Mutations in a minibinder against a DUF1798 domain-containing protein

The binder covered a patch formed by two helical stretches of the target, a DUF1798 domain-containing protein, and their neighbouring loops. The patch had aliphatic and aromatic side chains in the middle, with lysines and acidic residues around them. All structures and binding outcomes here were predicted by computation, and none was measured in an experiment.

Target sequence: MLSKENLDLKTYNEKLLRLNEEAESYYINQVRKEGYEPDFFGVVKPFADRVKETSENWKPLAEAFVLKTKPKHLYPIQITHTFDNLEVVAIKSFYPKTGLKKQIETFKSVAFVLNQLNQLLDEEQDTTHH

Starting binder, a helical design of 83 residues: SMTLAQKLFAMLITGQPGMLDVLQKFSEADRREFHELMDEHGEDFDKFDDLSPEERFEKFKELLPDAGVSDKTFEEFKETLKQ

A model of the two together, with the target as the first chain:
Amino acid sequence: MLSKENLDLKTYNEKLLRLNEEAESYYINQVRKEGYEPDFFGVVKPFADRVKETSENWKPLAEAFVLKTKPKHLYPIQITHTFDNLEVVAIKSFYPKTGLKKQIETFKSVAFVLNQLNQLLDEEQDTTHH
Amino acid sequence: SMTLAQKLFAMLITGQPGMLDVLQKFSEADRREFHELMDEHGEDFDKFDDLSPEERFEKFKELLPDAGVSDKTFEEFKETLKQ
Repeated sequence: MLSKENLDLKTYNEKLLRLNEEAESYYINQVRKEGYEPDFFGVVKPFADRVKETSENWKPLAEAFVLKTKPKHLYPIQITHTFDNLEVVAIKSFYPKTGLKKQIETFKSVAFVLNQLNQLLDEEQDTTHH
Repeated sequence: SMTLAQKLFAMLITGQPGMLDVLQKFSEADRREFHELMDEHGEDFDKFDDLSPEERFEKFKELLPDAGVSDKTFEEFKETLKQ
């Protein structure tokens, strides 16, 4: 059974994974279509507010987890980079002129870290069976 | 002084944190200005990828001369980002 902090971290981490996937899907399927115009107050800002709230709760818990468990392939700097990249995702994903290749790489970079953290949390749960 | 739209655009190009705090404060006028900046200059983002943060700030200054941003105002903005 995970600690309360690790349960909260897992919840925020999974929500960030879903938000990143939503942004990528919207970017590819809506934003890049001809005739698209950003709906800032109806779509962009509400999405950005959800990312801001979730990532701000996620970051200190993720940092604490990495510092405590010292996993072989996940470092504190990757948490900071992922936090910063989530701000980019929350904004640039809605603006088609900002470069497809770089944006796709950003989605992948975020997903890589969040999936890695999810796997580590799942392993922690498995090793704490009674 | 820089508008909120100019600040957010600068932060996106230079890779500086704090973007979502700025975005939350947008008025309709800020949104309109930001969309114009993104339409006009969004394609320039790739040109900044290989530049250092300082080089990005210098090149960014060239994008806003028509907005009337003085060197003093821009340097003050850079100082707020270091904290």

Step 1. Met19Ala/His35Lys was made in the starting design. Binder Met19, in helix 2, had lain against target Glu87, Val88 and Ile91, while His35, in helix 3, had touched target Pro38 and hydrogen-bonded to Tyr95. For binding to the target, the pair was predicted to be beneficial, and it was carried forward. Ala19 kept only a backbone hydrogen bond to Glu87. Lys35 formed a salt bridge with target Glu37, and another appeared between binder Asp49 and target Lys102. These charge pairs may have helped, but neither mutation was tested alone.

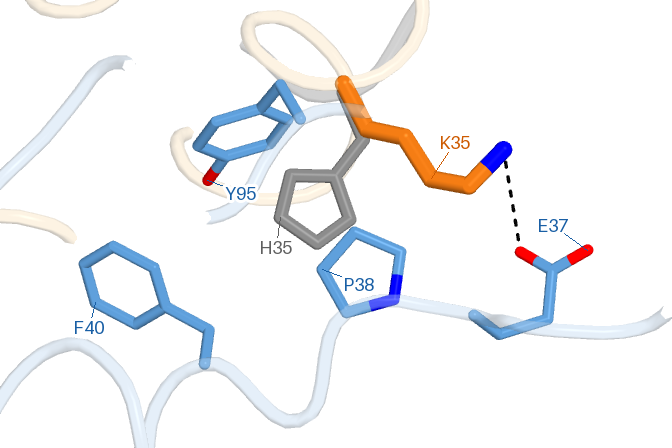
His35Lys near target Glu37, Pro38, Phe40 and Tyr95, with the old side chain gray, the new one orange and the target's residues blue. In every panel, a dashed line is a polar contact in that particular model; only those that persist from model to model count as bonds in the text.

Step 2. In Leu20Glu/Phe45Tyr, binder Leu20 of helix 2 had nestled among target Lys52, Glu87, Ala90 and Ile91, and Phe45 of helix 3 had rested on target Lys92. Following these mutations, the binder was predicted to bind much more weakly, and they were dropped. Tyr45 still met Lys92, but Glu20 left Ala90 and Ile91 and lay near target Asp49. Lost hydrophobic contact and charge repulsion probably both counted.

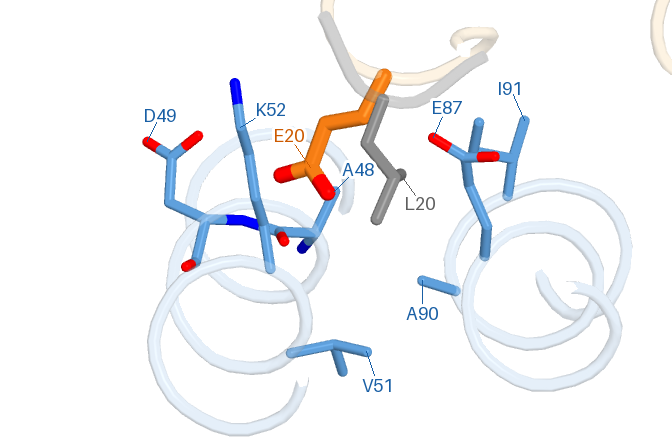
Leu20Glu among target Asp49, Lys52, Glu87, Ala90 and Ile91.

Step 3. Ala19Leu/Arg31Phe replaced the binder alanine bonded to target Glu87 and a helix 3 arginine lying along target Phe40 and Phe41. Relative to the best design so far, the pair made the modelled interaction weaker and was not kept. Leu19 reached target Val88 and Ile91, and Phe31 met Pro38, Phe40, Val44 and Tyr95. However, binder Leu12 and Leu23 both lost Ile91, so the added bulk may have displaced existing contacts.

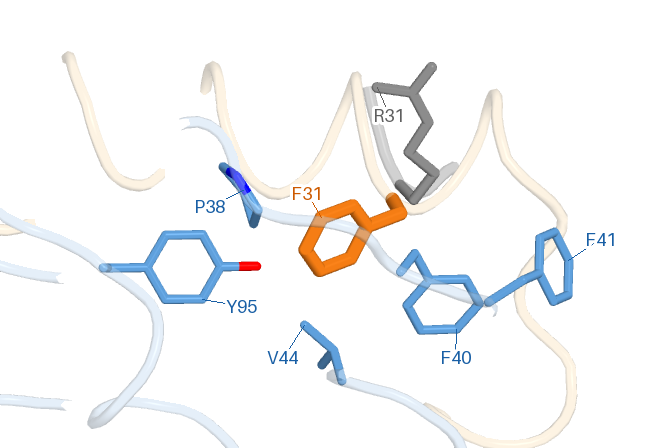
Arg31Phe beside target Pro38, Phe40, Phe41, Val44 and Tyr95.

Step 4. Leu20Thr/Phe26Asn changed the binder leucine next to target Ala90 and Ile91, and a loop phenylalanine that touched target Phe40. One would expect this variant to bind far more weakly than the best design so far, and it was set aside. Asn26 stayed against Phe40. Thr20 gained a hydrogen bond to target Glu87 but reached neither Ala90 nor Ile91, suggesting that a polar bond was poor compensation for nonpolar contact.

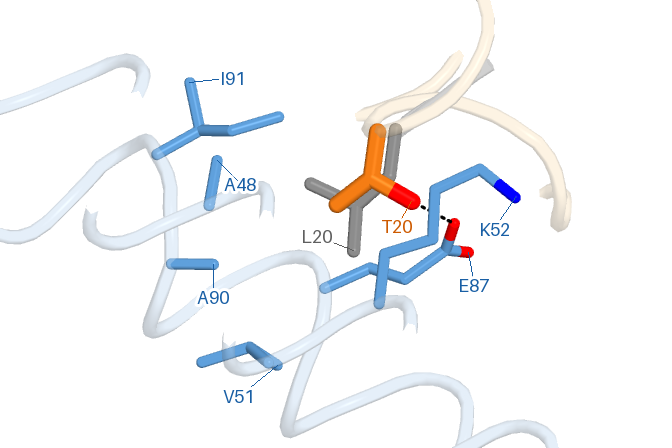
Leu20Thr with target Lys52, Glu87, Ala90 and Ile91.

Step 5. Before Gln24Ser/Asp46Ser, binder Gln24 in helix 2 had hydrogen-bonded to target Asp49 and leaned on Lys52, while Asp46 in helix 3 had touched target Lys102. With the best design so far as the baseline, the pair sharply lowered predicted affinity and was rejected. Ser24 only grazed target Lys45 and Asp49, and Ser46 had no lasting partner. Serine was probably too short at one or both positions.

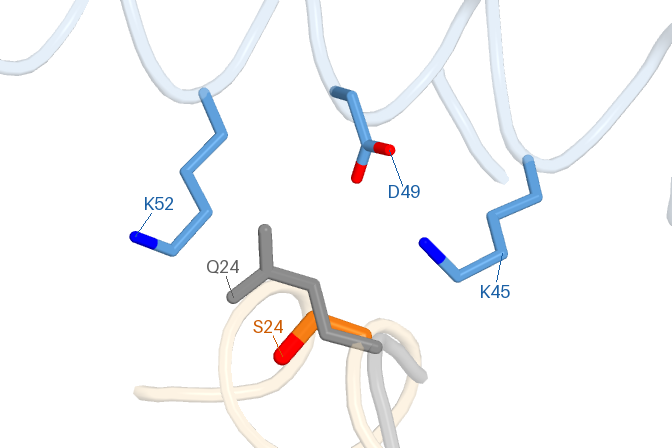
Gln24Ser facing target Lys45, Asp49 and Lys52.

Step 6. Gln16Leu/Gln24Asp altered a binder loop residue that brushed target Glu87, and the glutamine bonded to target Asp49. For predicted binding, the pair was detrimental, and it was dropped. Leu16 remained peripheral. Asp24 formed a salt bridge with target Lys45 but also lay close to Asp49, where repulsion may have cancelled the gain.

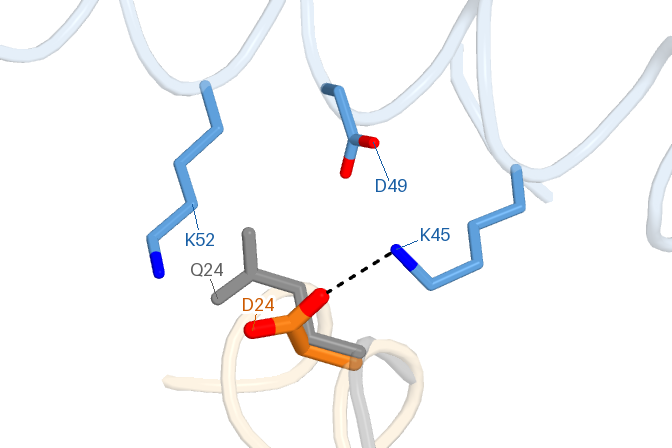
Gln24Asp near target Lys45, Asp49 and Lys52.

Step 7. Phe34Arg/Asp46Glu changed two residues in binder helix 3, of which Phe34 had spanned target Ile91 and Tyr95 and Asp46 had met target Lys102. Following these mutations, predicted binding was far weaker, and they were discarded. The variant could not be placed reliably, so its contacts were unknown. A charge on the hydrophobic centre seemed a likelier cause than a slightly longer acid at the edge.

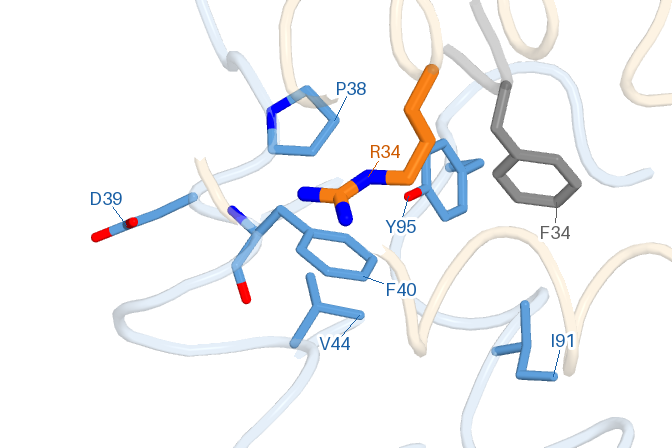
Phe34Arg, with the variant laid onto the earlier design's pose, near target Phe40, Ile91 and Tyr95.

Step 8. Leu20Asn/Leu23Arg replaced two leucines of binder helix 2. Both had touched target Ile91, with Leu20 also meeting Ala90 and Leu23 meeting Phe40. Relative to the best design so far, the pair made the computed interaction much weaker and was not kept. The binder shifted, leaving Asn20 with only target Glu87 and Arg23 with only Ile91. These polar groups probably anchored the helix poorly on a nonpolar surface.

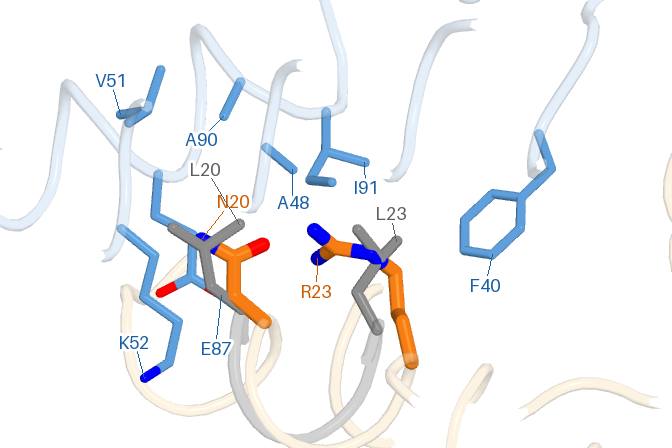
Leu20Asn/Leu23Arg among target Phe40, Glu87, Ala90 and Ile91.

Step 9. Gln16Arg/Leu23Gly changed the binder glutamine at the fringe of target Glu87 and the leucine between target Phe40 and Ile91. One would expect this variant to bind much more weakly than the best design so far, and it was rejected. Its position on the target was uncertain. Glycine removes the side chain and tends to destabilize helices, either of which could have contributed.

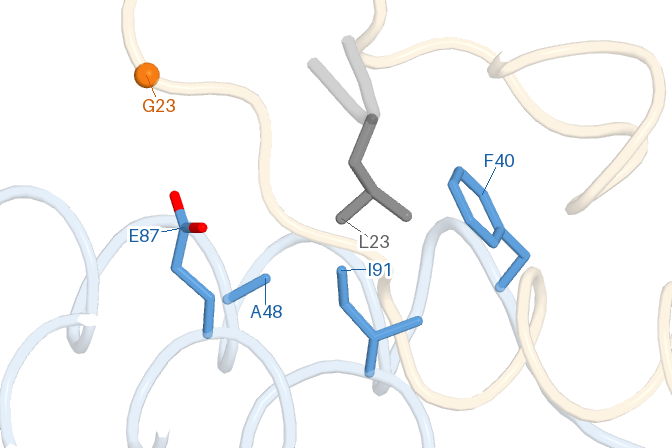
Leu23Gly, with the variant superposed on the earlier design's pose, near target Phe40, Ala48 and Ile91.

Step 10. In Gln24Arg/Phe26Tyr, the binder glutamine had contacted target Asp49 and Lys52, and the phenylalanine had touched target Phe40. Against the best design so far, the pair greatly lowered predicted affinity and was dropped. Tyr26 kept Phe40, but Arg24 made no bond to Asp49 and put its positive charge beside Lys52. Repulsion was a plausible cause, and binder Leu20 also lost target Ala90.

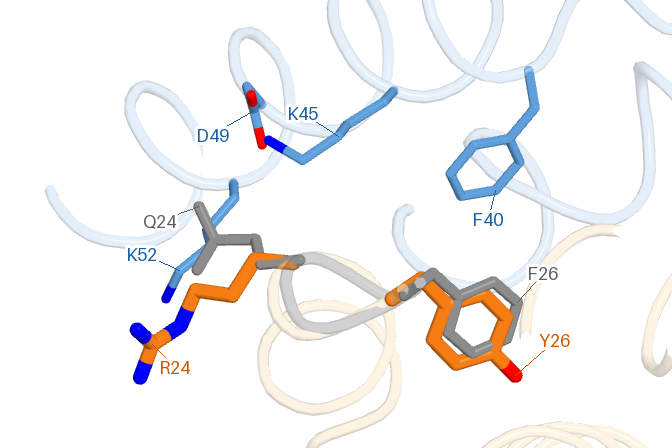
Gln24Arg/Phe26Tyr with target Phe40, Lys45, Asp49 and Lys52.

Step 11. Leu20Lys/Phe26Glu put charges where the binder's leucine had met target Lys52, Glu87, Ala90 and Ile91 and its phenylalanine had met Phe40. For binding to the target, the pair was predicted to be highly detrimental, and it was discarded. No dependable arrangement emerged. Both charges would have faced nonpolar groups, probably at a cost in lost hydration.

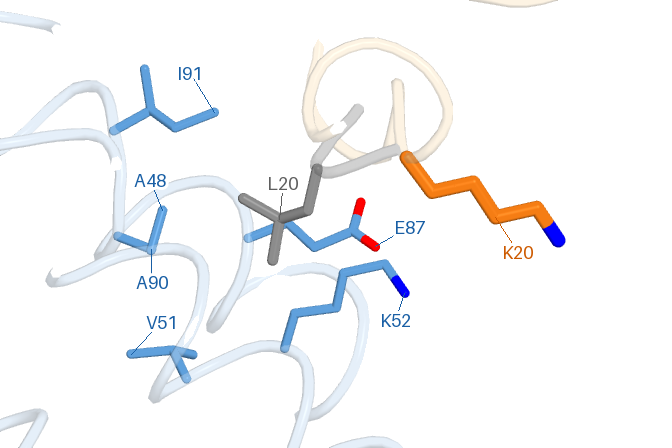
Leu20Lys amid target Lys52, Glu87, Ala90 and Ile91.

Step 12. Leu20Ala/Asp39Glu shortened the binder leucine against target Ala90 and Ile91 and lengthened a helix 3 aspartate that skimmed target Lys97. Following these mutations, the binder was predicted to bind far more weakly, and they were not kept. Ala20 retained target Lys52 and its backbone bond to Glu87 but lost Ala90 and Ile91, suggesting that size mattered as well as nonpolar character. Glu39 may also have been repelled by nearby target Glu37.

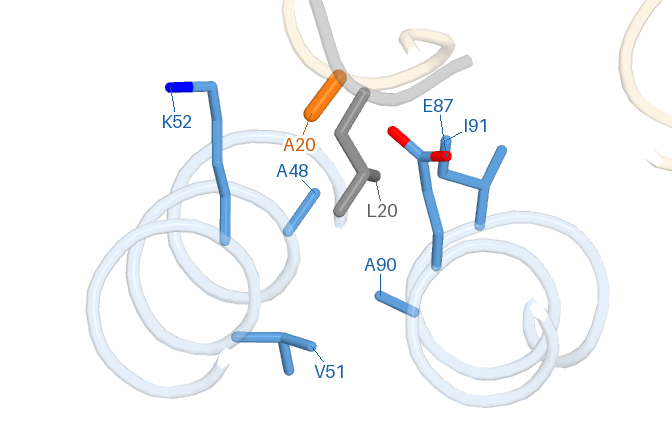
Leu20Ala with target Lys52, Glu87, Ala90 and Ile91.

Step 13. Gly18Asn/Ser27Met changed two binder loop residues. Gly18 had made a backbone hydrogen bond to target Glu87, and Ser27 had lightly touched target Phe41. Relative to the best design so far, the pair made the predicted interaction far weaker and was set aside. The modelled complex was too uncertain for contacts to explain this, though the turn into helix 2 may have needed glycine's flexibility.

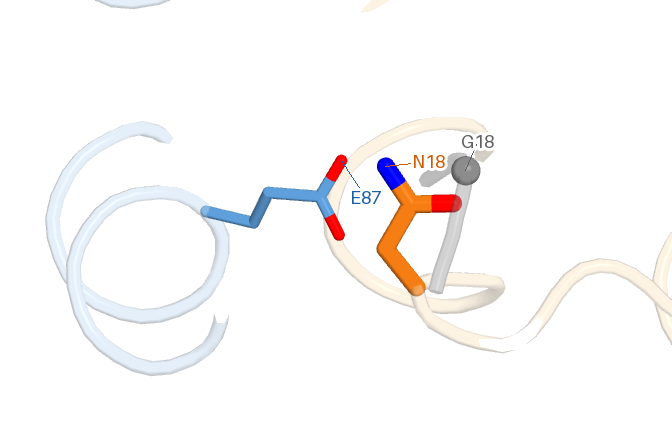
Gly18Asn, with the variant laid onto the earlier design's pose, beside target Glu87.

Step 14. Leu20Lys/Phe26His again replaced the binder residues lying against target Ile91 and Phe40, respectively. One would expect this variant to bind much more weakly than the best design so far, and it was dropped. As in step 11, no trustworthy placement was found. The shared Lys20 was the natural suspect, although both variants also lacked Phe26.

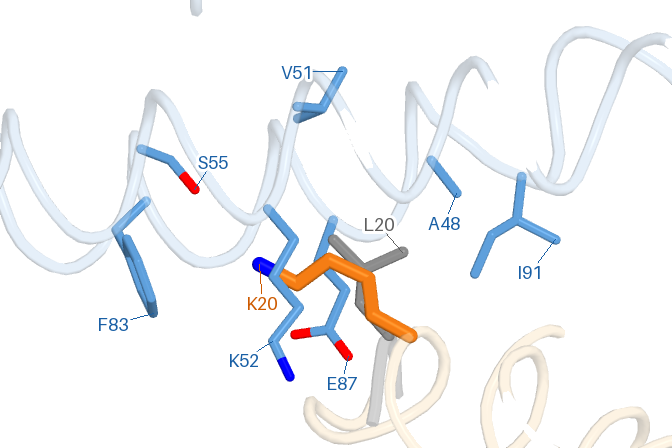
Leu20Lys near target Val51, Lys52, Phe83, Glu87 and Ile91.

Step 15. Leu20Ile/Phe45Met exchanged the binder leucine among target Lys52, Glu87, Ala90 and Ile91, and the phenylalanine on target Lys92. The pair kept predicted affinity at about the baseline, so the best design so far stayed unchanged. Ile20 touched target Ala48, Lys52, Glu87 and Ile91, and Met45 kept Lys92. Of the replacements tried at position 20, only isoleucine matched leucine in size and hydrophobicity, which probably explained the tolerance.

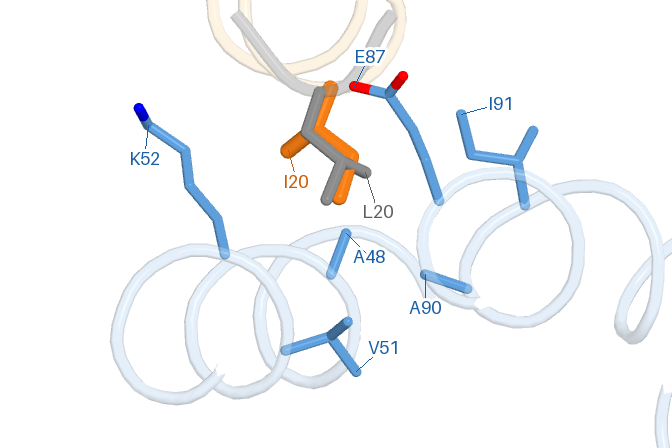
Leu20Ile among target Ala48, Lys52, Glu87, Ala90 and Ile91.

Step 16. Before Leu23Tyr/Arg31Phe, binder Leu23 had touched target Phe40 and Ile91, and Arg31 had lain along target Phe40 and Phe41. For predicted binding, the pair was beneficial, and it became the best design so far. Tyr23 spread across target Val44, Ala48, Ile91 and Tyr95, hydrogen-bonding to the last, while Phe31 met Phe40, Phe41 and Lys45. Broader aromatic contact seemed to outweigh the loss of Gln24's bond to target Asp49 and Lys35's bridge to target Glu37. Phe31 had also appeared in the weaker prediction of step 3, so the gain may have come from Tyr23 or from the two together.

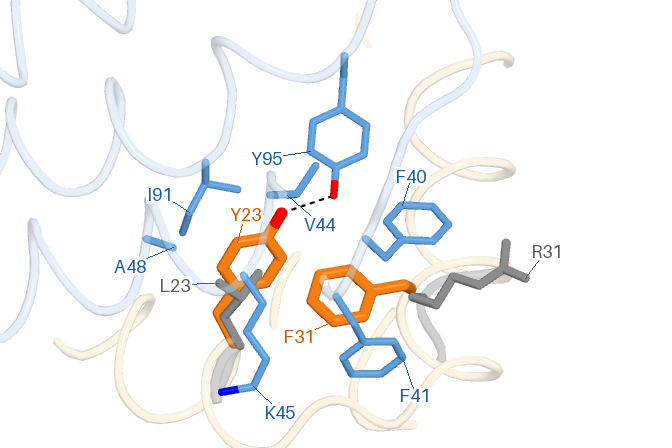
Leu23Tyr/Arg31Phe against target Phe40, Phe41, Val44, Lys45, Ala48, Ile91 and Tyr95.

Step 17. Phe26Val/Asp49Gln changed two binder loop residues. Phe26 now only brushed target Phe41, and Asp49 formed a salt bridge with target Lys102. Following these mutations, the binder was predicted to bind more weakly, and they were rejected. Val26 touched target Phe40, but Gln49 scarcely reached Lys102, and binder Leu8 and Tyr23 lost their nonpolar contacts with target Ile91 and Tyr95, respectively. Either the missing charge pair or the looser centre could have been responsible.

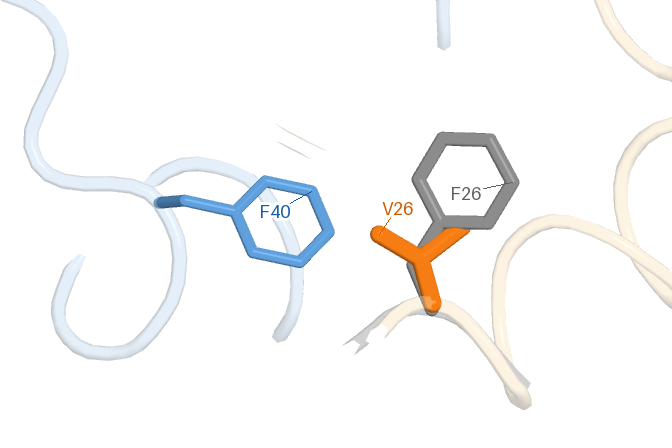
Phe26Val next to target Phe40.

Step 18. In Asp21Glu/Phe34Val, binder Asp21 of helix 2 had formed a salt bridge with target Lys52 while lying near Glu56, and Phe34 had covered target Ile91 and Tyr95. Relative to the best design so far, the pair made the modelled interaction much weaker and was dropped. Glu21 lost the salt bridge yet stayed near Glu56, and Val34 touched only Tyr95. Each had probably given up a useful contact.

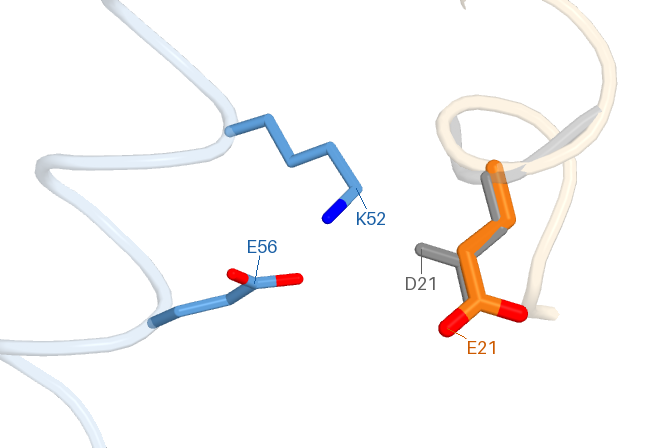
Asp21Glu near target Lys52 and Glu56.

The best design overall came from step 16 and carried Met19Ala/Leu23Tyr/Arg31Phe/His35Lys. It was predicted to bind far better than the starting design, with a confidently modelled interface.

Its sequence: SMTLAQKLFAMLITGQPGALDVYQKFSEADFREFKELMDEHGEDFDKFDDLSPEERFEKFKELLPDAGVSDKTFEEFKETLKQ

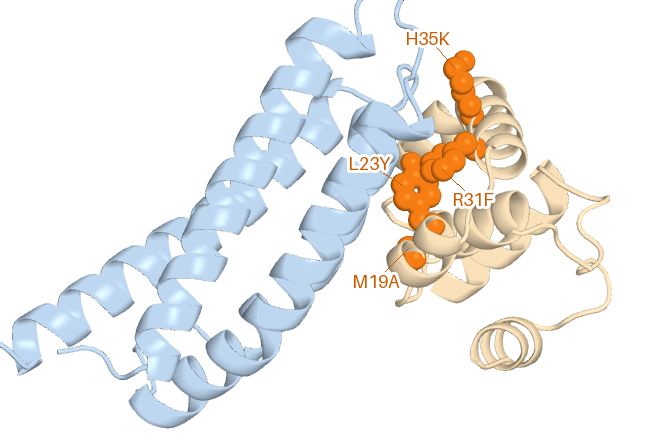
The whole final complex, with the target pale blue, the binder pale orange and the side chains that differ from the start as orange spheres.

The predictions favored a binder that covered target Ile91 and Tyr95 with large, mostly nonpolar side chains, although paired mutations left each position's share uncertain. Binder position 20 suited leucine or isoleucine, and Phe34 bridged both target residues with help from Leu8 and Leu12 on Ile91. Tyrosine at 23 added a hydrogen bond to Tyr95 and was favored together with Phe31 over target Phe40 and Phe41. Nearby, the preferred design had Gly18 and Ala19 by target Glu87, Phe26 in the loop, and phenylalanine at 45 against target Lys92, where methionine also appeared tolerable.

At the rim, the predictions favored binder Asp21 facing target Lys52, binder Asp46 and Asp49 facing Lys102, Lys35 by target Pro38 and Tyr95, and a long, neutral Gln24 amid the target's mixed charges. They argued against small or charged residues at binder positions 20, 23 and 34, polar ones at 20, and charges that gained one partner while landing beside a like charge.